# Editing an Antibody Fv Against a Rieske 2Fe-2S Domain-Containing Protein

Target, a Rieske 2Fe-2S domain-containing protein from Gammaproteobacteria: MTIICSIADLSEGQPKIIEVAGMGSLIVLLKRGQTQVFKNRCPHANARLNADSDNILAYDEYHIYCQLHGAQFDPYTGQCVLGPCRGQGLTRLSSAVEKGLVVLKDFDQPDIV

Starting antibody Fv, with heavy chain (HC) and light chain (LC) each numbered sequentially from its first residue: VH: QVQLVQSGAEVKKPGSSVKVSCKASGGTFSGNAVSWVRQAPGQGLEWMGWIYPISGYTNYAQKFQGRVIITADESSNTAYMELNSLKSEDTAVYYCAKRGYGYDGSNGKYYEIPLDIWGQGTMVTVSS VL: DIVLTQTPLSLPVSLGDQASISCRSSQSLLSPDGNNFLHWYLQKPGQSPKLLIYKASNRASGVPDRFSGSGSGTDFTLKISRVEAEDLGVYFCSQDFGQRPRTFGAGTKLELK

Co-folded model of the target and the binder:
């Protein structure tokens, strides 16, 4: 069980990029009482979403935004909804909130950058 | 090219409900929000709310909060708007609309186009 | 809610005239990346609204170059350089800033003198 962050570190609807030892770069999101964790890797570009800044929230204030090609992803499922991403999405990791901490339930391979 | 096809016109009595459908044809909603906008005869456009069909996430205009229910069935590419406790002031044409998208070859980025695709409208008449 | 105020509400013209329509927003519509989330629609009698200009100045596909949009922040203008009969109808400005309720201006009826 890997601890990612405190839920108190998250702002509603604002994706946060967190570096986790052994797991690489992750995206963590709190939205309407649910937490979601994704690998920080755009499926089209095979690269991190935060090319220029750590702000990966689209200007619609809802979608996760890749700064490379402007692709957008659904914040609950990680599915690509805009961009060159047919049948693709962010890799979602199984997570839970335990005693105010966001934790990974299953351990995945570290991202290769 | 996606088209939005809405259900037919309806005549309703005050106090009843109406449910209007909006089906994506020639494609899907593409996970983008579907908005509902109404227009009373001779009046302007009034946004009622939206849904993101993939997640079911909704937002409603405060005026309609508690009376409007917006739903979607991702498998059938259909969104619905139900308006309850109808009054004569609810007589209007009801539209569904969604974002389009474009691609800028000069910077290599995709971008959204606001409410680019509109349904044909559904006239709802509320009369005693 | 963000209030959009259009002027004039009625604009009588002769064919071939230049027309100018103003839209003022109660709050800035300019995002940090320099985009203005102000859009223009034309609605002809019996038809759905049709997008003309998005993000203040970009013509939608198929819109003639006699239509132009300008402005930033709170003050926006739509211009038609030479009005044609097919341009008659009601023009609306609209905003979709972030996750805020979408709002529309009251409309400007472009009609023959």
């Amino acid at each position: 069980m890997t601890i990612i962050c405190s839920i108190a570190d998250l702002s509603e609807g604002q994706p946060k990029i967190i570096e986790v030892a052994g797991m690489g770069s992750l995206i963590v999101l709190l939205k309407r009482g649910q937490t979601q964790v994704f690998k920080n890797r755009c499926p089209h570009a095979n690269a991190r979403l935060n090319a220029d800044s750590d702000n990966i929230l689209a200007y619609d204030e809802y979608h996760i935004y890749c700064q490379l090609h402007g692709a957008q992803f659904d914040p609950y499922t990680g599915q690509c909804v805009l961009g060159p991403c047919r049948g693709q999405g962010l890799t979602r990791l199984s997570s839970a909130v335990e005693k105010g901490l966001v934790v990974l339930k299953d351990f995945d391979q570290p991202d290769i950058v | 090219q996606v088209q939005l096809v809405q259900s037919g016109a309806e005549v309703k009595k005050p106090g009843s409900s109406v449910k209007v459908s909006c089906k994506a044809s020639g494609g899907t909603f593409s996970g983008n929000a579907v908005s509902w906008v109404r227009q009373a005869p001779g009046q302007g456009l009034e946004w009622m709310g939206w849904i993101y069909p993939i997640s079911g996430y909704t937002n409603y205009a405060q005026k309609f909060q508690g009376r409007v229910i917006i739903t979607a069935d991702e498998s059938s590419n259909t969104a619905y708007m139900e308006l309850n406790s109808l009054k004569s002031e609810d007589t209007a044409v009801y539209y569904c609309a969604k974002r389009g998208y474009g691609y800028d070859g000069s910077n290599g980025k995709y971008y959204e186009i606001p409410l680019d695709i509109w349904g044909q409208g559904t006239m709802v008449t509320v009369s005693s | 809610d963000i209030v959009l105020t259009q002027t004039p509400l009625s604009l009588p013209v002769s064919l071939g005239d230049q027309a100018s329509i103003s839209c003022r927003s109660s709050q800035s519509l300019l995002s940090p990346d320099g985009n203005n989330f102000l859009h223009w629609y034309l609605q002809k009698p019996g038809q759905s609204p049709k997008l003309l200009i998005y993000k203040a100045s970009n013509r939608a596909s198929g819109v003639p170059d006699r239509f132009s949009g300008s402005g930033s922040g709170t003050d926006f203008t739509l211009k038609i350089s030479r009005v044609e009969a097919e341009d008659l109808g009601v023009y609306f400005c609209s905003q979709d800033f972030g996750q805020r309720p979408r709002t529309f201006g009251a409309g400007t009826k472009l009609e023959l003198k």

Structures and outcomes alike were computed; nothing here was measured in an experiment.

## LC Gln99 to Asp

The first variant replaced LC Gln99, in CDR-L3, with Asp. Predicted binding was reduced. In the template, the Gln side chain hydrogen-bonded to the backbone of target Asp60, its own backbone hydrogen-bonded to target Glu61, and it packed against target Glu61 and Tyr62. Asp kept only slight contact with Asp60 and Glu61. A negative side chain facing two acidic residues was probably repelled. The template kept Gln99.

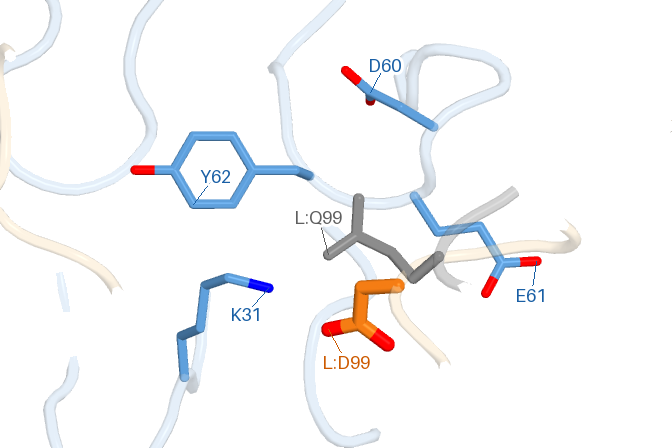
LC Gln99 to Asp, with the old side chain in gray, the new one in orange, and target Lys31, Asp60, Glu61 and Tyr62 in blue. The close-ups each come from a single predicted structure, whose polar contacts are dashed; the text goes by what most predictions agree on, which may be fewer bonds.

## HC Tyr52 to Arg

This edit put Arg in place of HC Tyr52 in CDR-H2, and the result was a large predicted loss. Tyr52 had packed against target Tyr62 and His63. The variant gave no reliable modelled placement, so its new contacts cannot be read. Arg supplies neither the aromatic ring nor the hydroxyl of Tyr, which may be why it was a poor substitute. Tyr52 stayed.

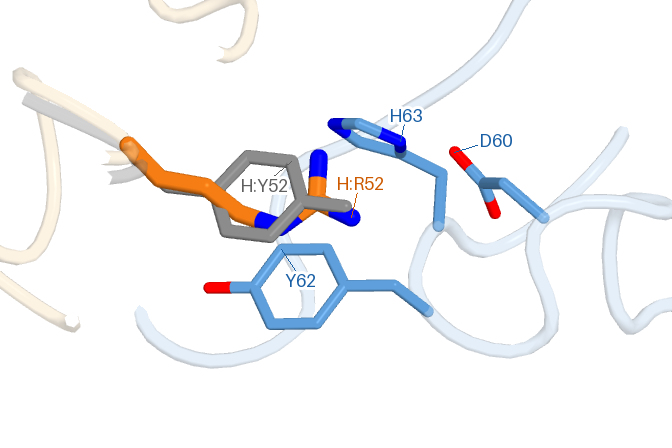
HC Tyr52 to Arg, shown with target Asp60, Tyr62 and His63.

## LC Ser31 to Thr

LC Ser31, in CDR-L1, became Thr. Predicted binding was essentially unchanged. Ser31 packed against target Tyr59, and Thr31 did the same. Thr keeps the hydroxyl and adds only a methyl group, a change apparently small enough for this contact to absorb. With no advantage to carry forward, the template retained Ser31.

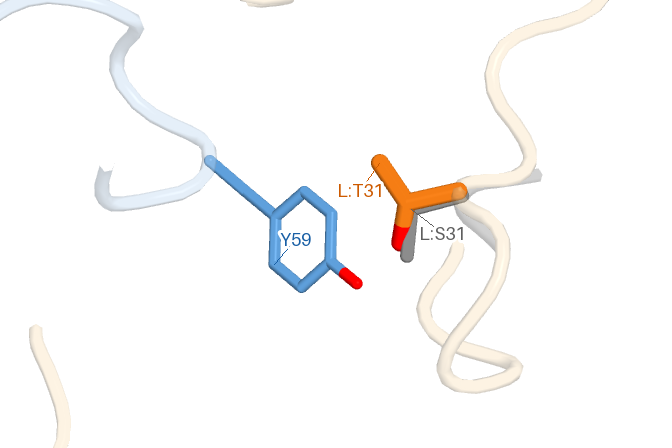
LC Ser31 to Thr, shown with target Tyr59.

## LC Arg100 to Gln

Here LC Arg100, in CDR-L3, was exchanged for Gln, and predicted binding improved. Arg100 had formed a salt bridge with target Glu61, whereas Gln100 made no lasting contact with the target. Elsewhere, the side chain of HC Asn32 gained a hydrogen bond to the backbone of target Val81. HC Tyr57 lost its packing on target Lys31 and its hydrogen bond to target Arg32, and the backbone of HC Thr58 also lost a hydrogen bond to Arg32.

On balance these contacts do not explain the gain. One possibility is that the salt bridge returned little more than it cost to strip water from two charged groups. Gln100 was carried forward into a new template.

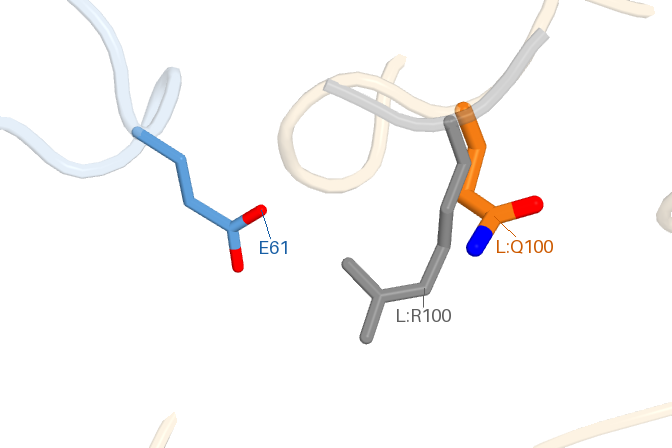
LC Arg100 to Gln, shown with target Glu61.

## HC Gly31 to Ile

In CDR-H1, HC Gly31 was replaced by Ile, giving a large predicted loss. Gly31 had made only slight contact with target Val81, and Ile31 made no lasting contact at all. The side chain of HC Arg99 lost its hydrogen bond to target Gln72, and HC Glu112 came near target Asp60, placing two negative charges close together. HC Tyr57 regained its hydrogen bond to target Arg32, and HC Tyr110 packed against target Leu82, but these gains did not compensate. A bulky side chain where glycine has none probably disturbed the loop. Gly31 was kept.

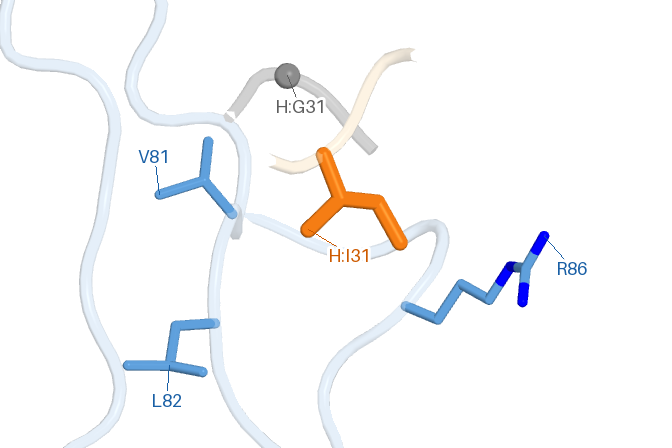
HC Gly31 to Ile, shown with target Val81, Leu82 and Arg86.

## LC Asp33 to Tyr

LC Asp33, in CDR-L1, was changed to Tyr. Predicted binding was much reduced. Asp33 had packed against target Tyr59, and an aromatic replacement might seem well suited to an aromatic neighbour. Yet the model could not place this variant dependably, so no replacement contacts can be claimed. Tyr is far larger than Asp, and the space here may be too tight for it. The template held on to Asp33.

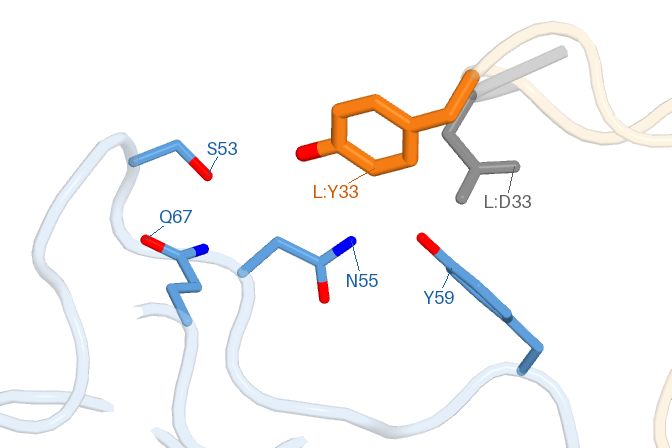
LC Asp33 to Tyr, with the variant laid onto the earlier design's pose and target Ser53, Asn55, Tyr59 and Gln67 drawn.

## HC Tyr52 to Phe

The next edit returned to HC Tyr52 in CDR-H2, this time introducing Phe. It brought a large predicted loss, even though Phe52 still packed against target Tyr62 and His63. Two hydrogen bonds even appeared elsewhere: HC Tyr57 to target Arg32, and the side chain of LC Gln99 to the backbone of target Glu61.

The contacts therefore do not explain the result. Phe differs from Tyr only in lacking the hydroxyl, so that group seems to matter, perhaps through water or the antibody itself. Arg, which also failed here, lacks it too. Tyr52 remained.

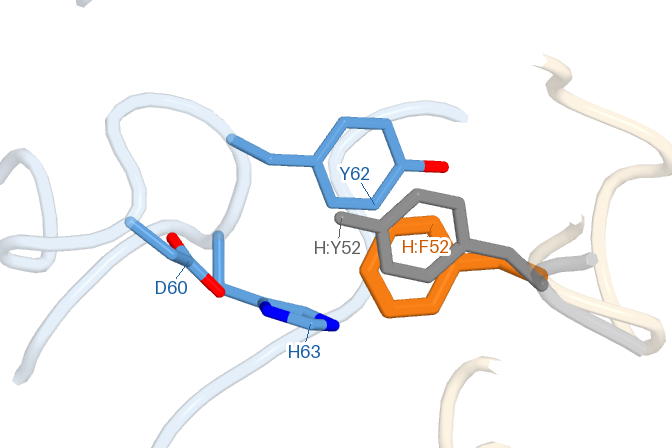
HC Tyr52 to Phe, shown with target Asp60, Tyr62 and His63.

## HC Ser55 to Lys

HC Ser55, also in CDR-H2, became Lys, and predicted binding was reduced. Ser55 had hydrogen-bonded to target Tyr62 and packed against target Tyr76. Lys55 kept the packing but lost the hydrogen bond. A long, charged side chain is probably a poor stand-in for a small hydroxyl in this close contact. Ser55 stayed in the template.

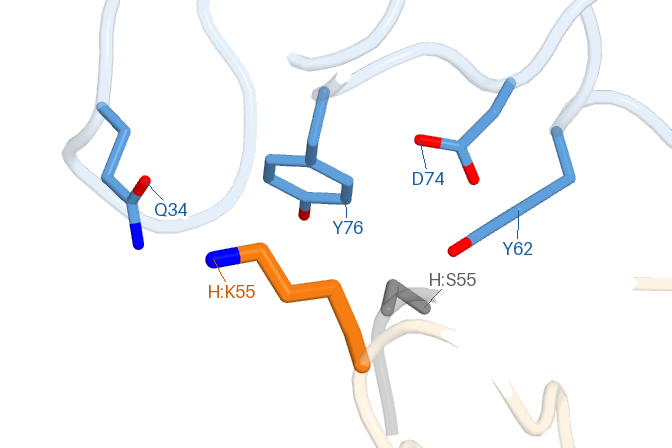
HC Ser55 to Lys, shown with target Gln34, Tyr62, Asp74 and Tyr76.

## HC Tyr57 to Lys

This variant carried Lys instead of Tyr at HC position 57 in CDR-H2. The outcome was a large predicted loss. In the current template, Tyr57 packed against target Arg32. No trustworthy placement emerged for Lys57, but the chemistry is suggestive: an aromatic ring can lie against Arg, while a second positive charge would tend to be repelled. Tyr57 was retained.

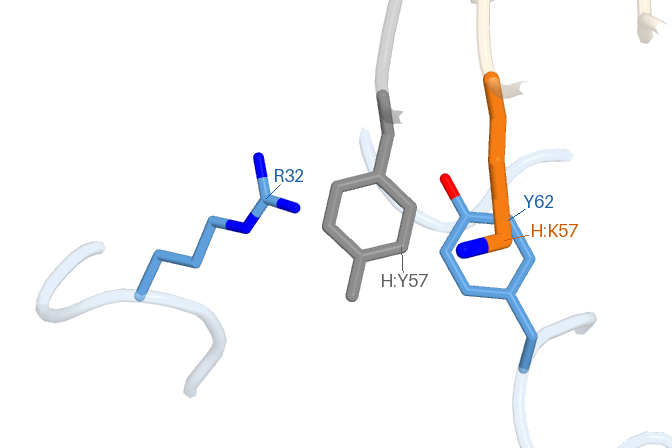
HC Tyr57 to Lys, shown with target Arg32 and Tyr62.

## LC Gln99 to Asp, Beside LC Gln100

The Asp edit at LC Gln99 was tried again, now on the template carrying LC Gln100. Predicted binding was much reduced, a heavier penalty than the same edit incurred beside Arg100. Gln99 had been hydrogen-bonding through its side chain to the backbone of target Asp60 and packing against target Glu61; with Asp99, the modelled position was no longer dependable. Repulsion from the two target acids again fits, and without the neighbouring positive Arg there may have been less to offset it. Gln99 was kept.

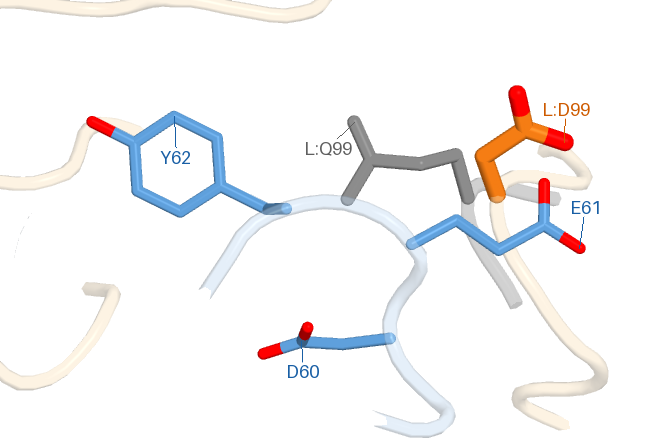
LC Gln99 to Asp on the LC Gln100 template, shown with target Asp60, Glu61 and Tyr62.

## HC Arg99 to Lys

HC Arg99, in CDR-H3, was replaced by Lys, and predicted binding fell sharply. Arg99 had formed a salt bridge with target Asp60 and a hydrogen bond to target Gln72. Lys99 made only slight contact with Asp60. The hydrogen bond from HC Asn32 to the backbone of target Val81 also disappeared. HC Tyr57 regained packing on target Lys31, the HC Thr58 backbone its hydrogen bond to target Arg32, and HC Tyr110 packing on target Leu82, without rescuing the variant.

Both side chains are positive, so charge alone was evidently not enough; Arg's larger group, with more hydrogen-bonding capacity, probably suits this pair of partners better. Arg99 stayed.

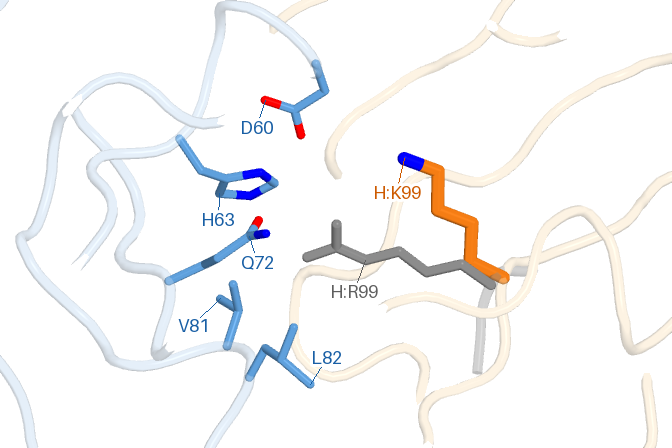
HC Arg99 to Lys, shown with target Asp60, His63, Gln72, Val81 and Leu82.

## HC Ser30 to Gln

In CDR-H1, HC Ser30 was changed to Gln. This produced a predicted gain. Ser30 had made only slight contact with target Cys80 and Val81, while the Gln30 side chain hydrogen-bonded to the backbone of target Gly83. The longer polar side chain probably reaches a partner that Ser could not. One possible drawback was HC Glu112 settling near target Asp60, another negative charge. Gln30 joined LC Gln100 in the template.

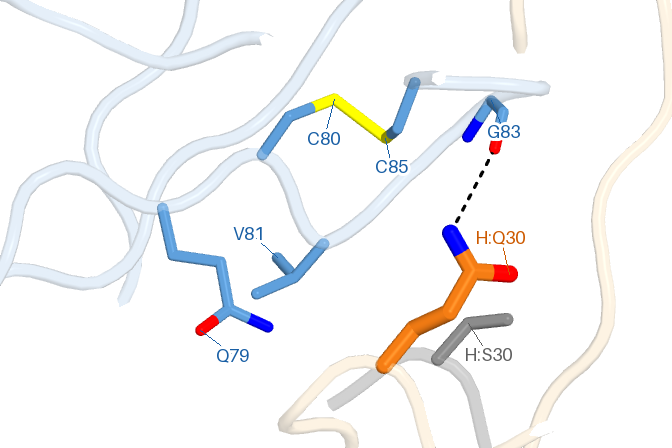
HC Ser30 to Gln, shown with target Gln79, Cys80, Val81, Gly83 and Cys85.

## HC Tyr101 to Phe

HC Tyr101, in CDR-H3, became Phe, with predicted binding about the same. Tyr101 had packed against target Leu82, Gly83 and Pro84, and its side chain had hydrogen-bonded to the backbone of Gly83. Phe101 packed only against Leu82. The HC Gln30 bond to Gly83 and the packing of HC Arg99 on Leu82 were also lost, but HC Glu112 moved out of its unfavourable proximity to target Asp60 and hydrogen-bonded to target Gln72. These changes may have roughly cancelled. Tyr101 remained in the template.

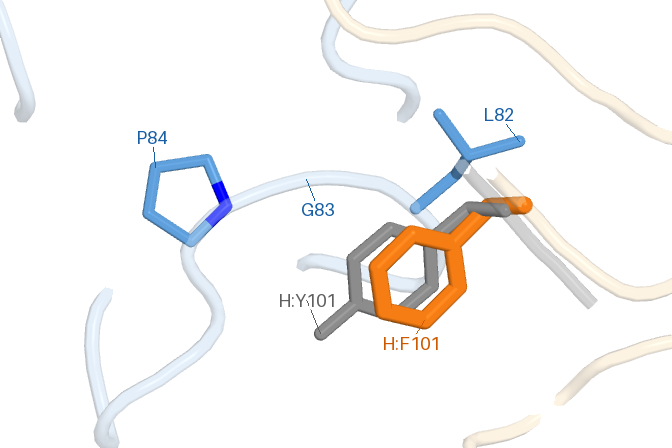
HC Tyr101 to Phe, shown with target Leu82, Gly83 and Pro84.

## LC Asp33 to Lys

LC Asp33 in CDR-L1 was edited once more, to Lys, and a large predicted loss followed. The template's Asp33 packed against target Tyr59, while Lys33 could not be positioned with confidence. Lys reverses the charge, but like Tyr it is also much larger than Asp, so limited space could account for both results. Asp33 was kept.

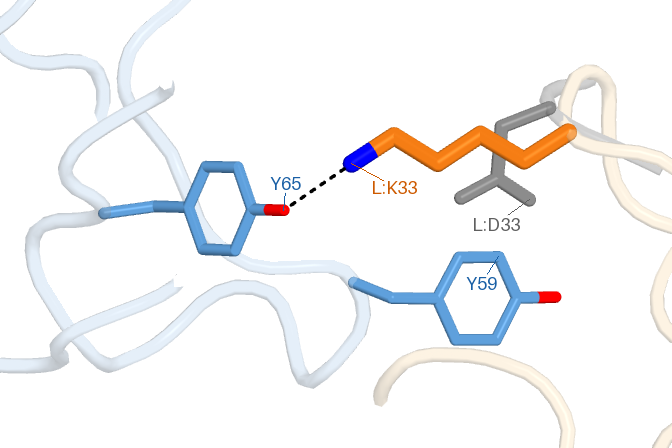
LC Asp33 to Lys, shown with target Tyr59 and Tyr65.

## HC Lys109 to Ser

Ser replaced HC Lys109 in CDR-H3, and predicted binding was much reduced. The Lys109 side chain had hydrogen-bonded to the backbone of target Gln67 and packed against target Leu68 and His69. Ser109 kept only the His69 packing. Although HC Glu112 also moved away from target Asp60, that relief did not make up the difference. Ser is probably too short to span the same contacts. The template kept Lys109.

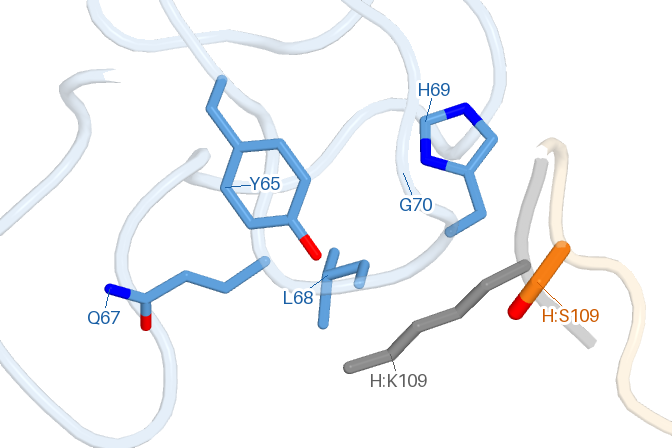
HC Lys109 to Ser, shown with target Tyr65, Gln67, Leu68, His69 and Gly70.

## HC Tyr101 to Leu

At HC Tyr101 in CDR-H3, Leu was introduced, with a large predicted loss. Leu101 packed against target Leu82 but lost the contacts with target Gly83 and Pro84, including the hydrogen bond to the Gly83 backbone. Phe had lost these too, and the changes elsewhere were almost the same, with HC Tyr57 additionally packing on target Tyr62. What Phe retains and Leu lacks is the aromatic ring, the likeliest source of the difference. Tyr101 stayed.

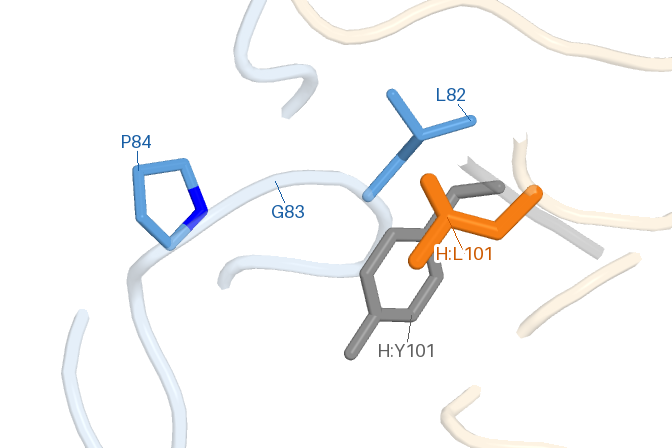
HC Tyr101 to Leu, shown with target Leu82, Gly83 and Pro84.

## The Best Design

The best design carries two edits, LC Arg100 to Gln and HC Ser30 to Gln. Its predicted binding is much improved over the starting antibody, and its modelled interface is held with moderate confidence.

Best design, HC and LC: VH: QVQLVQSGAEVKKPGSSVKVSCKASGGTFQGNAVSWVRQAPGQGLEWMGWIYPISGYTNYAQKFQGRVIITADESSNTAYMELNSLKSEDTAVYYCAKRGYGYDGSNGKYYEIPLDIWGQGTMVTVSS VL: DIVLTQTPLSLPVSLGDQASISCRSSQSLLSPDGNNFLHWYLQKPGQSPKLLIYKASNRASGVPDRFSGSGSGTDFTLKISRVEAEDLGVYFCSQDFGQQPRTFGAGTKLELK

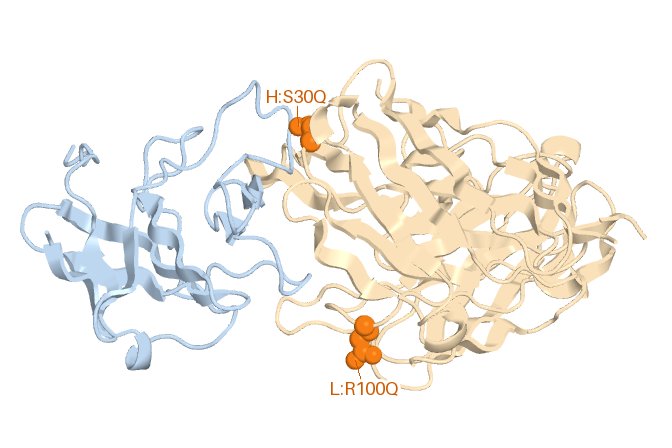
The whole final complex, with the target in pale blue, the binder in pale orange, and the side chains that differ from the start as orange spheres.

## What This Target Wants From a Binder

The predictions favor a heavy chain that combines aromatic side chains with a few well-placed polar ones. At HC 52, Tyr is favored over both Phe and Arg, so ring and hydroxyl should be kept together, although the hydroxyl's role is unexplained. At HC 57, Tyr suits target Arg32 better than Lys does. At HC 101 an aromatic ring is the main need: Phe matches Tyr, but Leu does not.

In CDR-H3, Arg99 serves target Asp60 and Gln72 in a way Lys does not, and Lys109 needs its length to reach target Gln67 and Leu68. In the heavy chain's other loops, Ser55 is better left small and polar, Gly31 is better not replaced by bulky Ile, and Gln30 is favored for its reach to the backbone of target Gly83.

On the light chain, the predictions favor a neutral, polar Gln at position 99, beside target Asp60 and Glu61, and disfavor Asp there. Gln is also preferred to Arg at position 100, for reasons the contacts leave open. Near target Tyr59, position 31 tolerates Ser or Thr, while position 33 favors the compact Asp over Tyr or Lys. Above all, the predictions warn against adding negative charge near the target's acidic pair, adding positive charge near Arg32, and forcing bulk into tight loops.